The chemical problem at this site is that greasy side chains sit right among arginines, so a binder has to cover hydrophobic surface without stranding charges. The target is a DUF861 domain-containing protein from Burkholderiales, possibly one domain of it, and the binder is an 85-residue helical minibinder. All structures and binding changes here are computed predictions, not observations.

Target: MSESDCRGAAGPTYAQAERLDAAVFKGLDSIALKDDPIEPSWILEGQPHARSGCHSTNTDGWAATHVWECSGGRFRWHFGVEETVLILEGEVRVTDAKGRTQWLVPGTVAYFPTGTWWEWHIPQHVRKLSFNRRSVLPPARFLGRALGVLLRVFTRPTVPRLQPTIKETS

Starting binder: PTEEELREAYEKHKQIVADYLKNGDEVDLYYDVKELMKDFDDIDLIERNLAVLIIAAFSGNFTPQIYDAIMYLWDKLDEVKRRQQ

In silico complex, binder last:
């Protein structure tokens, strides 16, 4: 179970779901942090130890606000969601795919587009507030890919189960 | 992997998704799908497991966790297809 898991409303009626959109007021120090290990294949140097905790989710659950901290190290990070970051403590040097670098220090607000790779270098530690949001863009492309998968699976001549020795594309 | 192993992975995936749809966000769907599928590179299995998630999404269950699991398997499918070219 991940502590970064922000819970949304339980399958209530539409009217009940609207009641669950209450504002959230929490001090960041009151948020319990849980180990949130960096993907081992992304680590370049050191033993960075990341922890995170959920402040809140938006009303449809597609975006969330987190507090995150990490010890010293160097790693690559793929932004699978777009993310806005406020640095609270410490510092980190971020490097884009073209080798351009920026130091992020307390008070810096940074925005990272979805689908980008960055190198993070943390000298000692960093603590940040993050707002992230899933991007379903463009919607027609998402739908087209989804329908393509369904078509390929359901046009096979038998039950939608792969036989190890036969690969059907009909 | 053997035919039986592929069949078991597909049946387990369906059970993982069904458990999530029944119990909601107490189930970590993304983690369970990732752990199941990390050792499988069979394109037809990946596509069948994607289809299960896509059907759930189109059936009114397009939640953040369903989205995350779909994106994991799509990224995996793209990577496997590149390696076979």
């Amino acid at each position: 179970m991940s502590e970064s898991d922000c819970r949304g409303a339980a399958g209530p009626t539409y009217a009940q779901a609207e009641r669950l959109d209450a504002a959230v007021f929490k001090g960041l120090d009151s948020i319990a942090l849980k180990d949130d290990p960096i993907e081992p294949s992304w680590i370049l140097e050191g033993q960075p130890h990341a922890r995170s905790g959920c402040h809140s989710t938006n009303t449809d659950g597609w975006a969330a606000t987190h507090v995150w901290e990490c010890s010293g190290g160097r790693f690559r990070w793929h932004f699978g969601v777009e993310e806005t970051v406020l640095i609270l403590e410490g510092e980190v040097r971020v490097t884009d795919a073209k080798g351009r670098t920026q130091w992020l220090v307390p008070g810096t607000v940074a925005y990272f587009p979805t689908g980008t790779w960055w190198e993070w270098h943390i000298p000692q530690h960093v603590r940040k507030l993050s707002f992230n949001r899933r991007s379903v863009l463009p919607p027609a492309r998402f739908l087209g890919r989804a329908l393509g998968v369904l078509l390929r699976v359901f046009t096979r001549p038998t039950v939608p189960r792969l036989q190890p020795t036969i690969k059907e594309t009909s | 992997p053997t035919e039986e192993e592929l069949r078991e992975a597909y049946e387990k995936h369906k059970q993982i998704v069904a458990d999530y749809l029944k119990n909601g966000d107490e189930v970590d769907l993304y983690y369970d799908v990732k752990e199941l599928m990390k050792d499988f590179d069979d394109i037809d299995l990946i596509e069948r497991n994607l289809a299960v998630l896509i059907i759930a999404a189109f059936s009114g269950n397009f939640t953040p966790q369903i989205y995350d699991a779909i994106m994991y398997l799509w990224d995996k499918l793209d990577e496997v297809k590149r390696r076979q070219q």

Substitutions always refer to the binder, and each round starts from the best design so far.

Round 1 changes P to M at position 1, I to V at 54 and D to Y at 75. Only I54, in helix 3, has steady contacts, with target A146, V149 and L150. The variant will presumably bind on par with the start, which stays the best. Valine lets go of target V149 but keeps the other partners, so a little trimming seems tolerable.

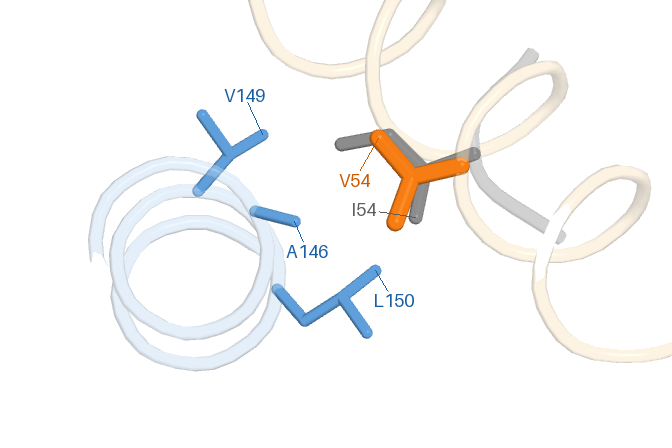
I to V at 54 beside target A146, V149 and L150, with the old side chain gray, the new one orange and the target blue. Dashes in these pictures mark polar contacts in a single prediction; the text follows the consensus of the predictions, so the two can differ.

Round 2 changes R to K at position 48 and Y to I at 67. R48 lies against target V153, R161 and L162, near the like charge of target R156, while Y67 in helix 4 meets target W62, R134 and F142. The predicted verdict is reduced binding. Lysine only grazes target V153, and isoleucine loses target R134, perhaps because it lacks a flat ring for arginine to lean on.

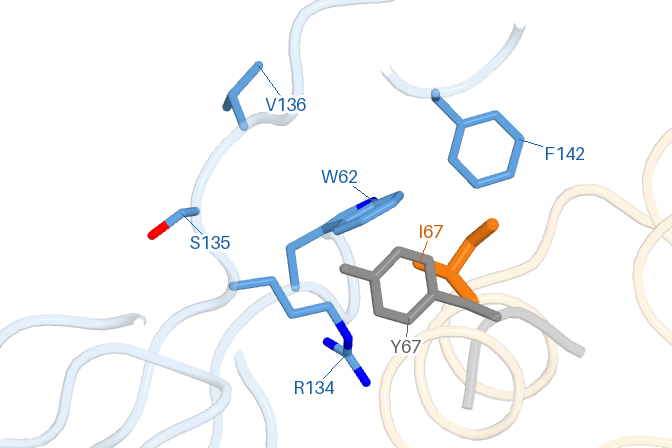
Y to I at 67 with target W62, R134 and F142.

Round 3 again changes R to K at position 48, now with I to Y at 54, on target A146, V149 and L150. The computed consequence is strengthened binding, and both substitutions carry forward. Tyrosine keeps isoleucine's partners and lysine rests on target V153. The binder also shifts, letting Y67 hydrogen-bond to the backbone of target G80 and bringing D75 to target H78. Since K48 appears in both rounds, the difference probably lies at 54 and 67.

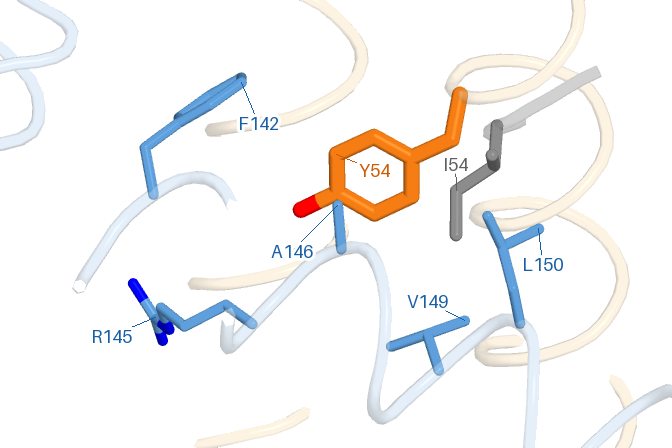
I to Y at 54 with target A146, V149 and L150.

Round 4 changes Y to R at position 30, E to L at 47, Y to W at 67 and D to T at 75. Y30 has no steady partner, E47 pairs with target R152 and R156, Y67 hydrogen-bonds to the backbone of target G80 and S135, and D75 bonds to target H78. The set is a large predicted loss. Threonine keeps its hydrogen bond, but leucine cannot form salt bridges and tryptophan drops the backbone bonds. Either could explain the decline.

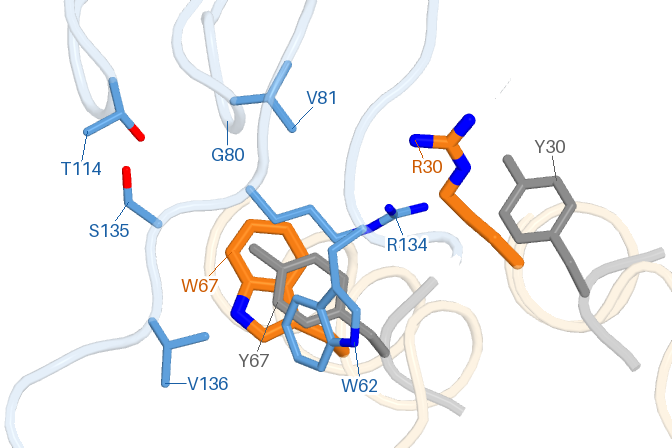
Y to W at 67 and Y to R at 30, with target W62, G80, V81 and R134.

Round 5 changes M to E at position 71 and W to Q at 74, both in helix 4. M71 touches target F142, and W74 covers target R145 and V149. This variant will presumably bind far more weakly than the best design so far. E71 forms a salt bridge with target R145, and Q74 stays beside that arginine, but their contacts with target F142 and V149 disappear. In this pose, the charge pair may not repay the lost hydrophobic cover.

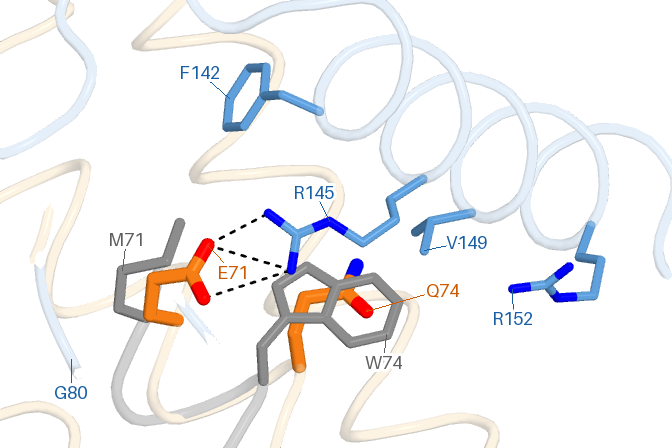
M to E at 71 and W to Q at 74, with target F142, R145 and V149.

Round 6 repeats M to E at position 71 and W to Q at 74, replacing those same contacts, and adds N to K at 61, a loop position with no steady partner. The modelled verdict is improved binding, and all three carry forward. E71 now lies against target G80 and F142 and bridges to both target R141 and R145. K61 is the only difference from round 5, yet it makes no steady contact. It may help indirectly, but the contacts do not show how.

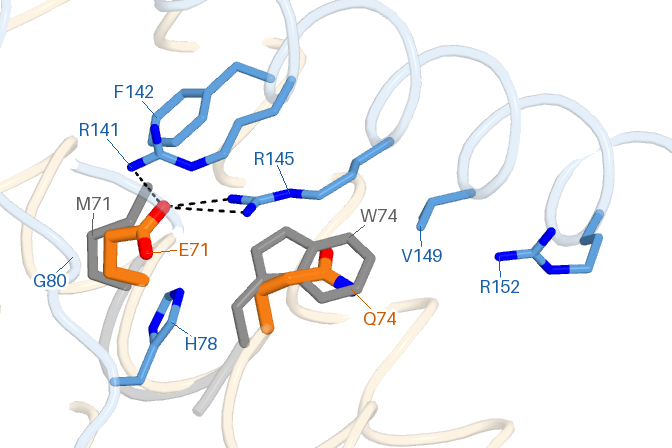
M to E at 71 and W to Q at 74, with target G80, R141, F142 and R145.

Round 7 changes D to I at position 25, which brushes target P12, and E to D at 71, the partner of target R141 and R145. The expected consequence is sharply weakened binding. I25 has no steady contact, and D71 loses its salt bridges and only skims target G80. Aspartate has the same charge but is one methylene shorter, so reach probably matters.

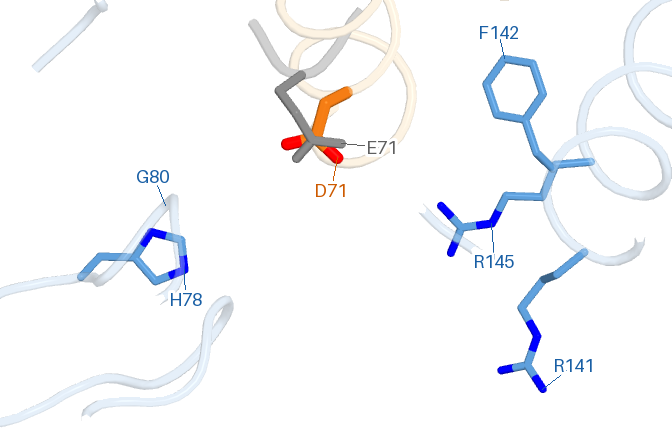
E to D at 71 with target G80, R141, F142 and R145.

Round 8 changes E to D at position 26, P to D at 64, D to G at 68 and E to A at 79. E26 has no steady partner. P64 nestles against target G61, W62 and R134, D68 pairs with target R7 and R134, and E79 with target R76. Together they are a large predicted loss. No reliable bound arrangement emerges, though removed salt bridges and a helix-loosening glycine are plausible causes.

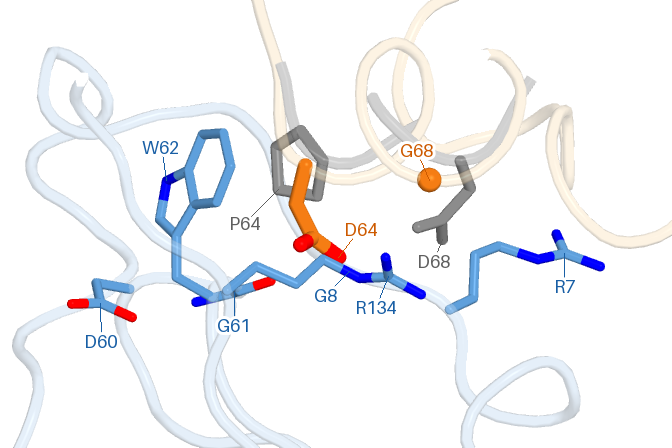
P to D at 64 and D to G at 68, with target R7, G61, W62 and R134.

Round 9 changes Y to H at position 30, A to N at 51, P to I at 64 and I to L at 70. The old residues touch, respectively, target R7, V153, the patch around W62, and F142. The variant will presumably bind much more weakly. Its placement is too uncertain to read contacts from. This round and round 8 both replace P64, hinting that its compact ring matters, but neither tests it alone.

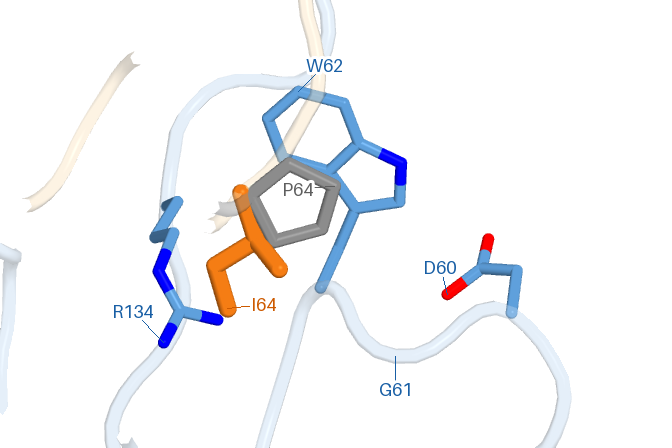
P to I at 64, laid onto the earlier design's pose, with target G61, W62 and R134.

Round 10 changes E to K at position 4, Q to E at 65, Y to N at 67 and D to W at 68. E4 and Q65 have no steady partners. Y67 sits among target W62, R134, P139 and F142 and hydrogen-bonds to target G80 and R141, while D68 pairs with target R7 and R134. The predicted verdict is greatly reduced binding. N67 retains only target W62, and W68 leans on target R134 without balancing its charge. A new bridge from E65 to target R7 apparently cannot compensate.

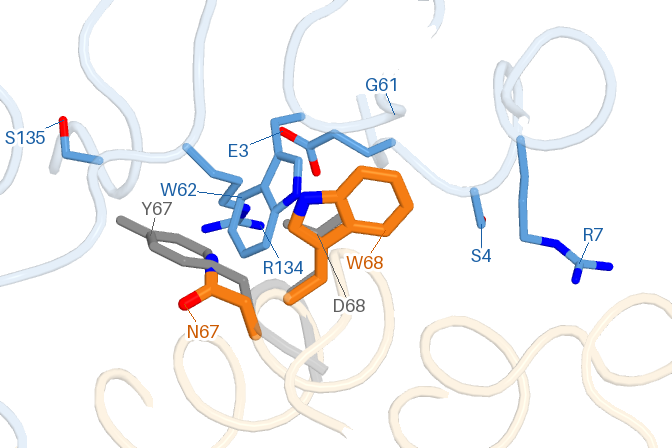
Y to N at 67 and D to W at 68, with target R7, W62 and R134.

Round 11 changes E to S at position 4, F to M at 62 and D to S at 68. E4 is free, D68 holds its arginines, and loop residue F62 fits against target W62, V136, L137, P138 and F142. The computed consequence is severely weakened binding. Methionine keeps only target W62 and F142, and serine offers target R134 just a hydrogen bond. Both the ring and the charge are probably missed.

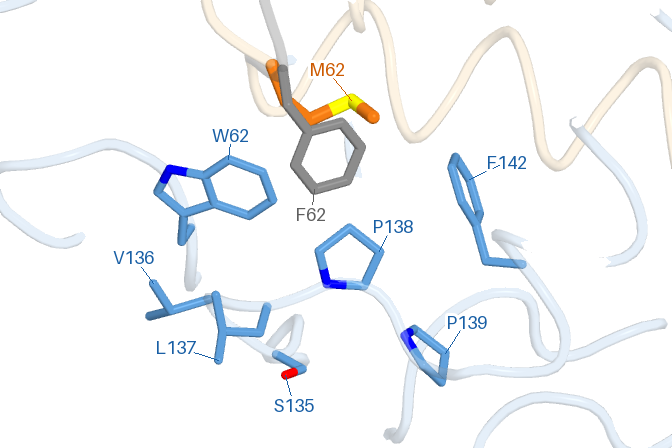
F to M at 62 with target W62, V136, L137, P138 and F142.

Round 12 changes E to M at position 26, E to V at 47, E to H at 71 and Y to H at 72. E26 is free and Y72 grazes target E39, while E47 pairs with target R152 and R156, and E71 with target R141 and R145. The combination is a predicted loss. V47 touches target V149 and R152, and neither histidine finds a steady partner. Binder D44 and D78 pick up target R152 and R145, which may cushion the removal of the glutamates.

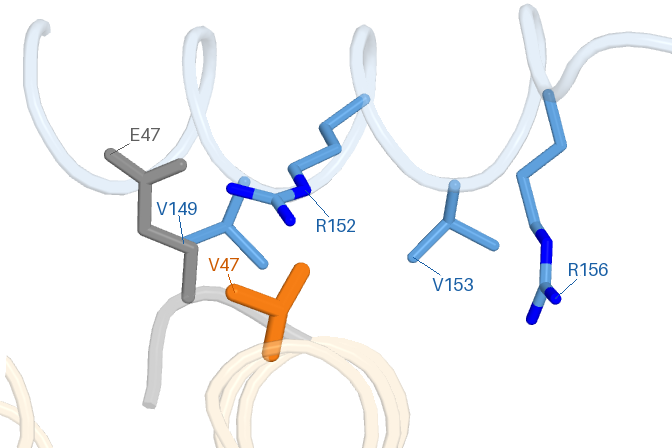
E to V at 47 with target V149, R152 and R156.

Round 13 changes Y to R at position 54, D to F at 68 and Y to F at 72. Y54 now covers target F142, A146 and V149 and hydrogen-bonds to target R145. D68 pairs with target R7 and R134, and Y72 skims target E39. The variant will presumably bind far more weakly, and it has no dependable pose. Adding a positive charge near target R145 while removing an acid likely clashes with this arginine-rich surface.

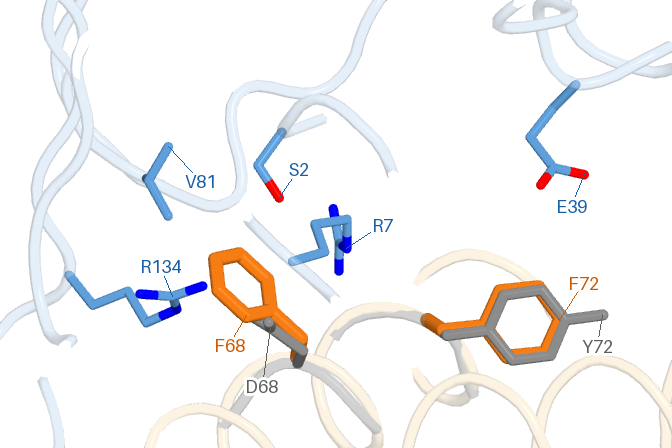
D to F at 68 and Y to F at 72, laid onto the earlier design's pose, with target R7, E39 and R134.

Round 14 changes Y to E at position 54, T to L at 63, Q to W at 74 and D to V at 75. Y54 covers the target helix around A146, T63 brushes target W62, Q74 touches target R145, and D75 meets target W42 and H78. The modelled verdict is strongly reduced binding, again without a trustworthy pose. Charges of both signs at 54 now accompany large drops, suggesting a preference for an uncharged side chain, though other substitutions may share the blame.

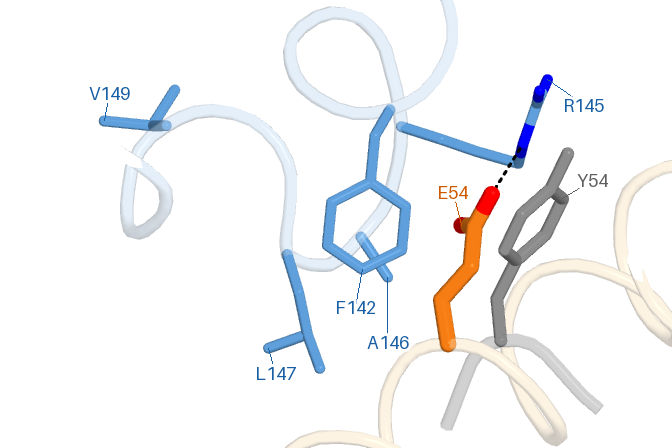
Y to E at 54 with target F142, R145, A146 and V149.

Round 15 changes E to N at position 4, F to W at 62, T to E at 63 and R to V at 82. E4 is free, F62 fills the patch around target L137, T63 grazes target W62, and R82 sits near target R76. The expected consequence is weakened binding. The new tryptophan actually adds target P139 and hydrogen bonds to the backbone of target S135 and V136. However, the binder shifts, and both Y54 and E71 lose target R145, so a local gain may be costing fit elsewhere.

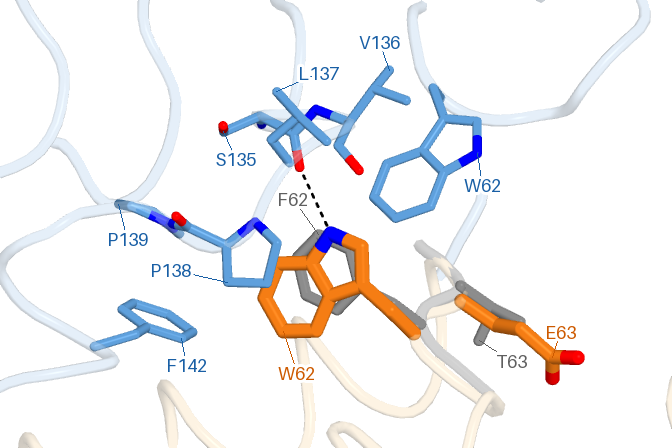
F to W at 62 and T to E at 63, with target S135, V136, L137 and P139.

Round 16 changes Y to F at position 10, M to I at 37, A to P at 56 and E to D at 79. Only E79 has steady contacts, touching target S41 and pairing with target R76. The set is a predicted gain, and all four carry forward. D79 hydrogen-bonds to target S41 but gives up its salt bridge and approaches the like charge of target E39. Binder D78 takes over target R145 from E71, and Q74 reaches target F142. The other substitutions may reseat the helices, but the contacts do not clearly explain the gain.

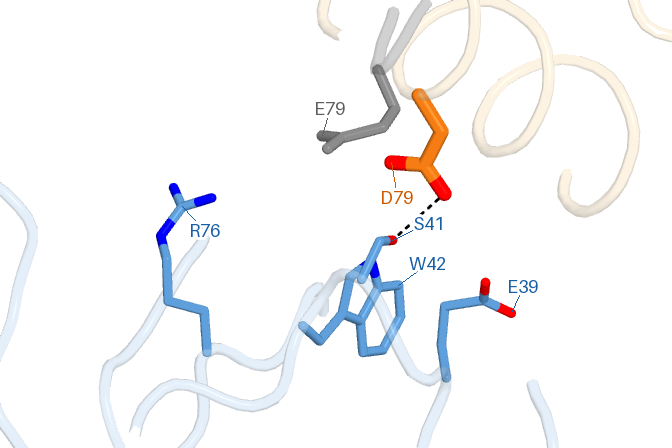
E to D at 79 with target E39, S41 and R76.

The best design overall combines rounds 3, 6 and 16. It is predicted to bind far better than the start, with a confidently modelled interface.

Final binder: PTEEELREAFEKHKQIVADYLKNGDEVDLYYDVKELIKDFDDIDLIEKNLAVLYIPAFSGKFTPQIYDAIEYLQDKLDDVKRRQQ

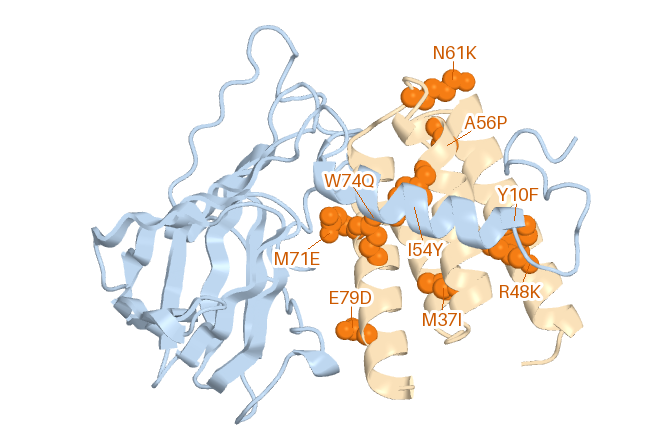
The final complex, target pale blue and binder pale orange, with side chains that differ from the start as orange spheres.

The predictions favor an aromatic center ringed by acids, bearing in mind that no round changes just one residue. Binder Y54 and F58 cover the target helix around A146, F62 and P64 flank target W62, and Y67 combines ring contacts with hydrogen bonds to target G80 and R141. Around them, binder D44 pairs with target R156, E47 with R152, D68 with R7 and R134, E71 with R141, and D78 with R145, while binder D75 and D79 hydrogen-bond to target H78 and S41.

The modelled results argue against charging position 54, replacing F62, P64 or Y67, removing the acids at 47 and 68, or shortening the glutamate at 71. They also favor keeping K61 alongside E71 and Q74, even though it makes no steady contact with the target.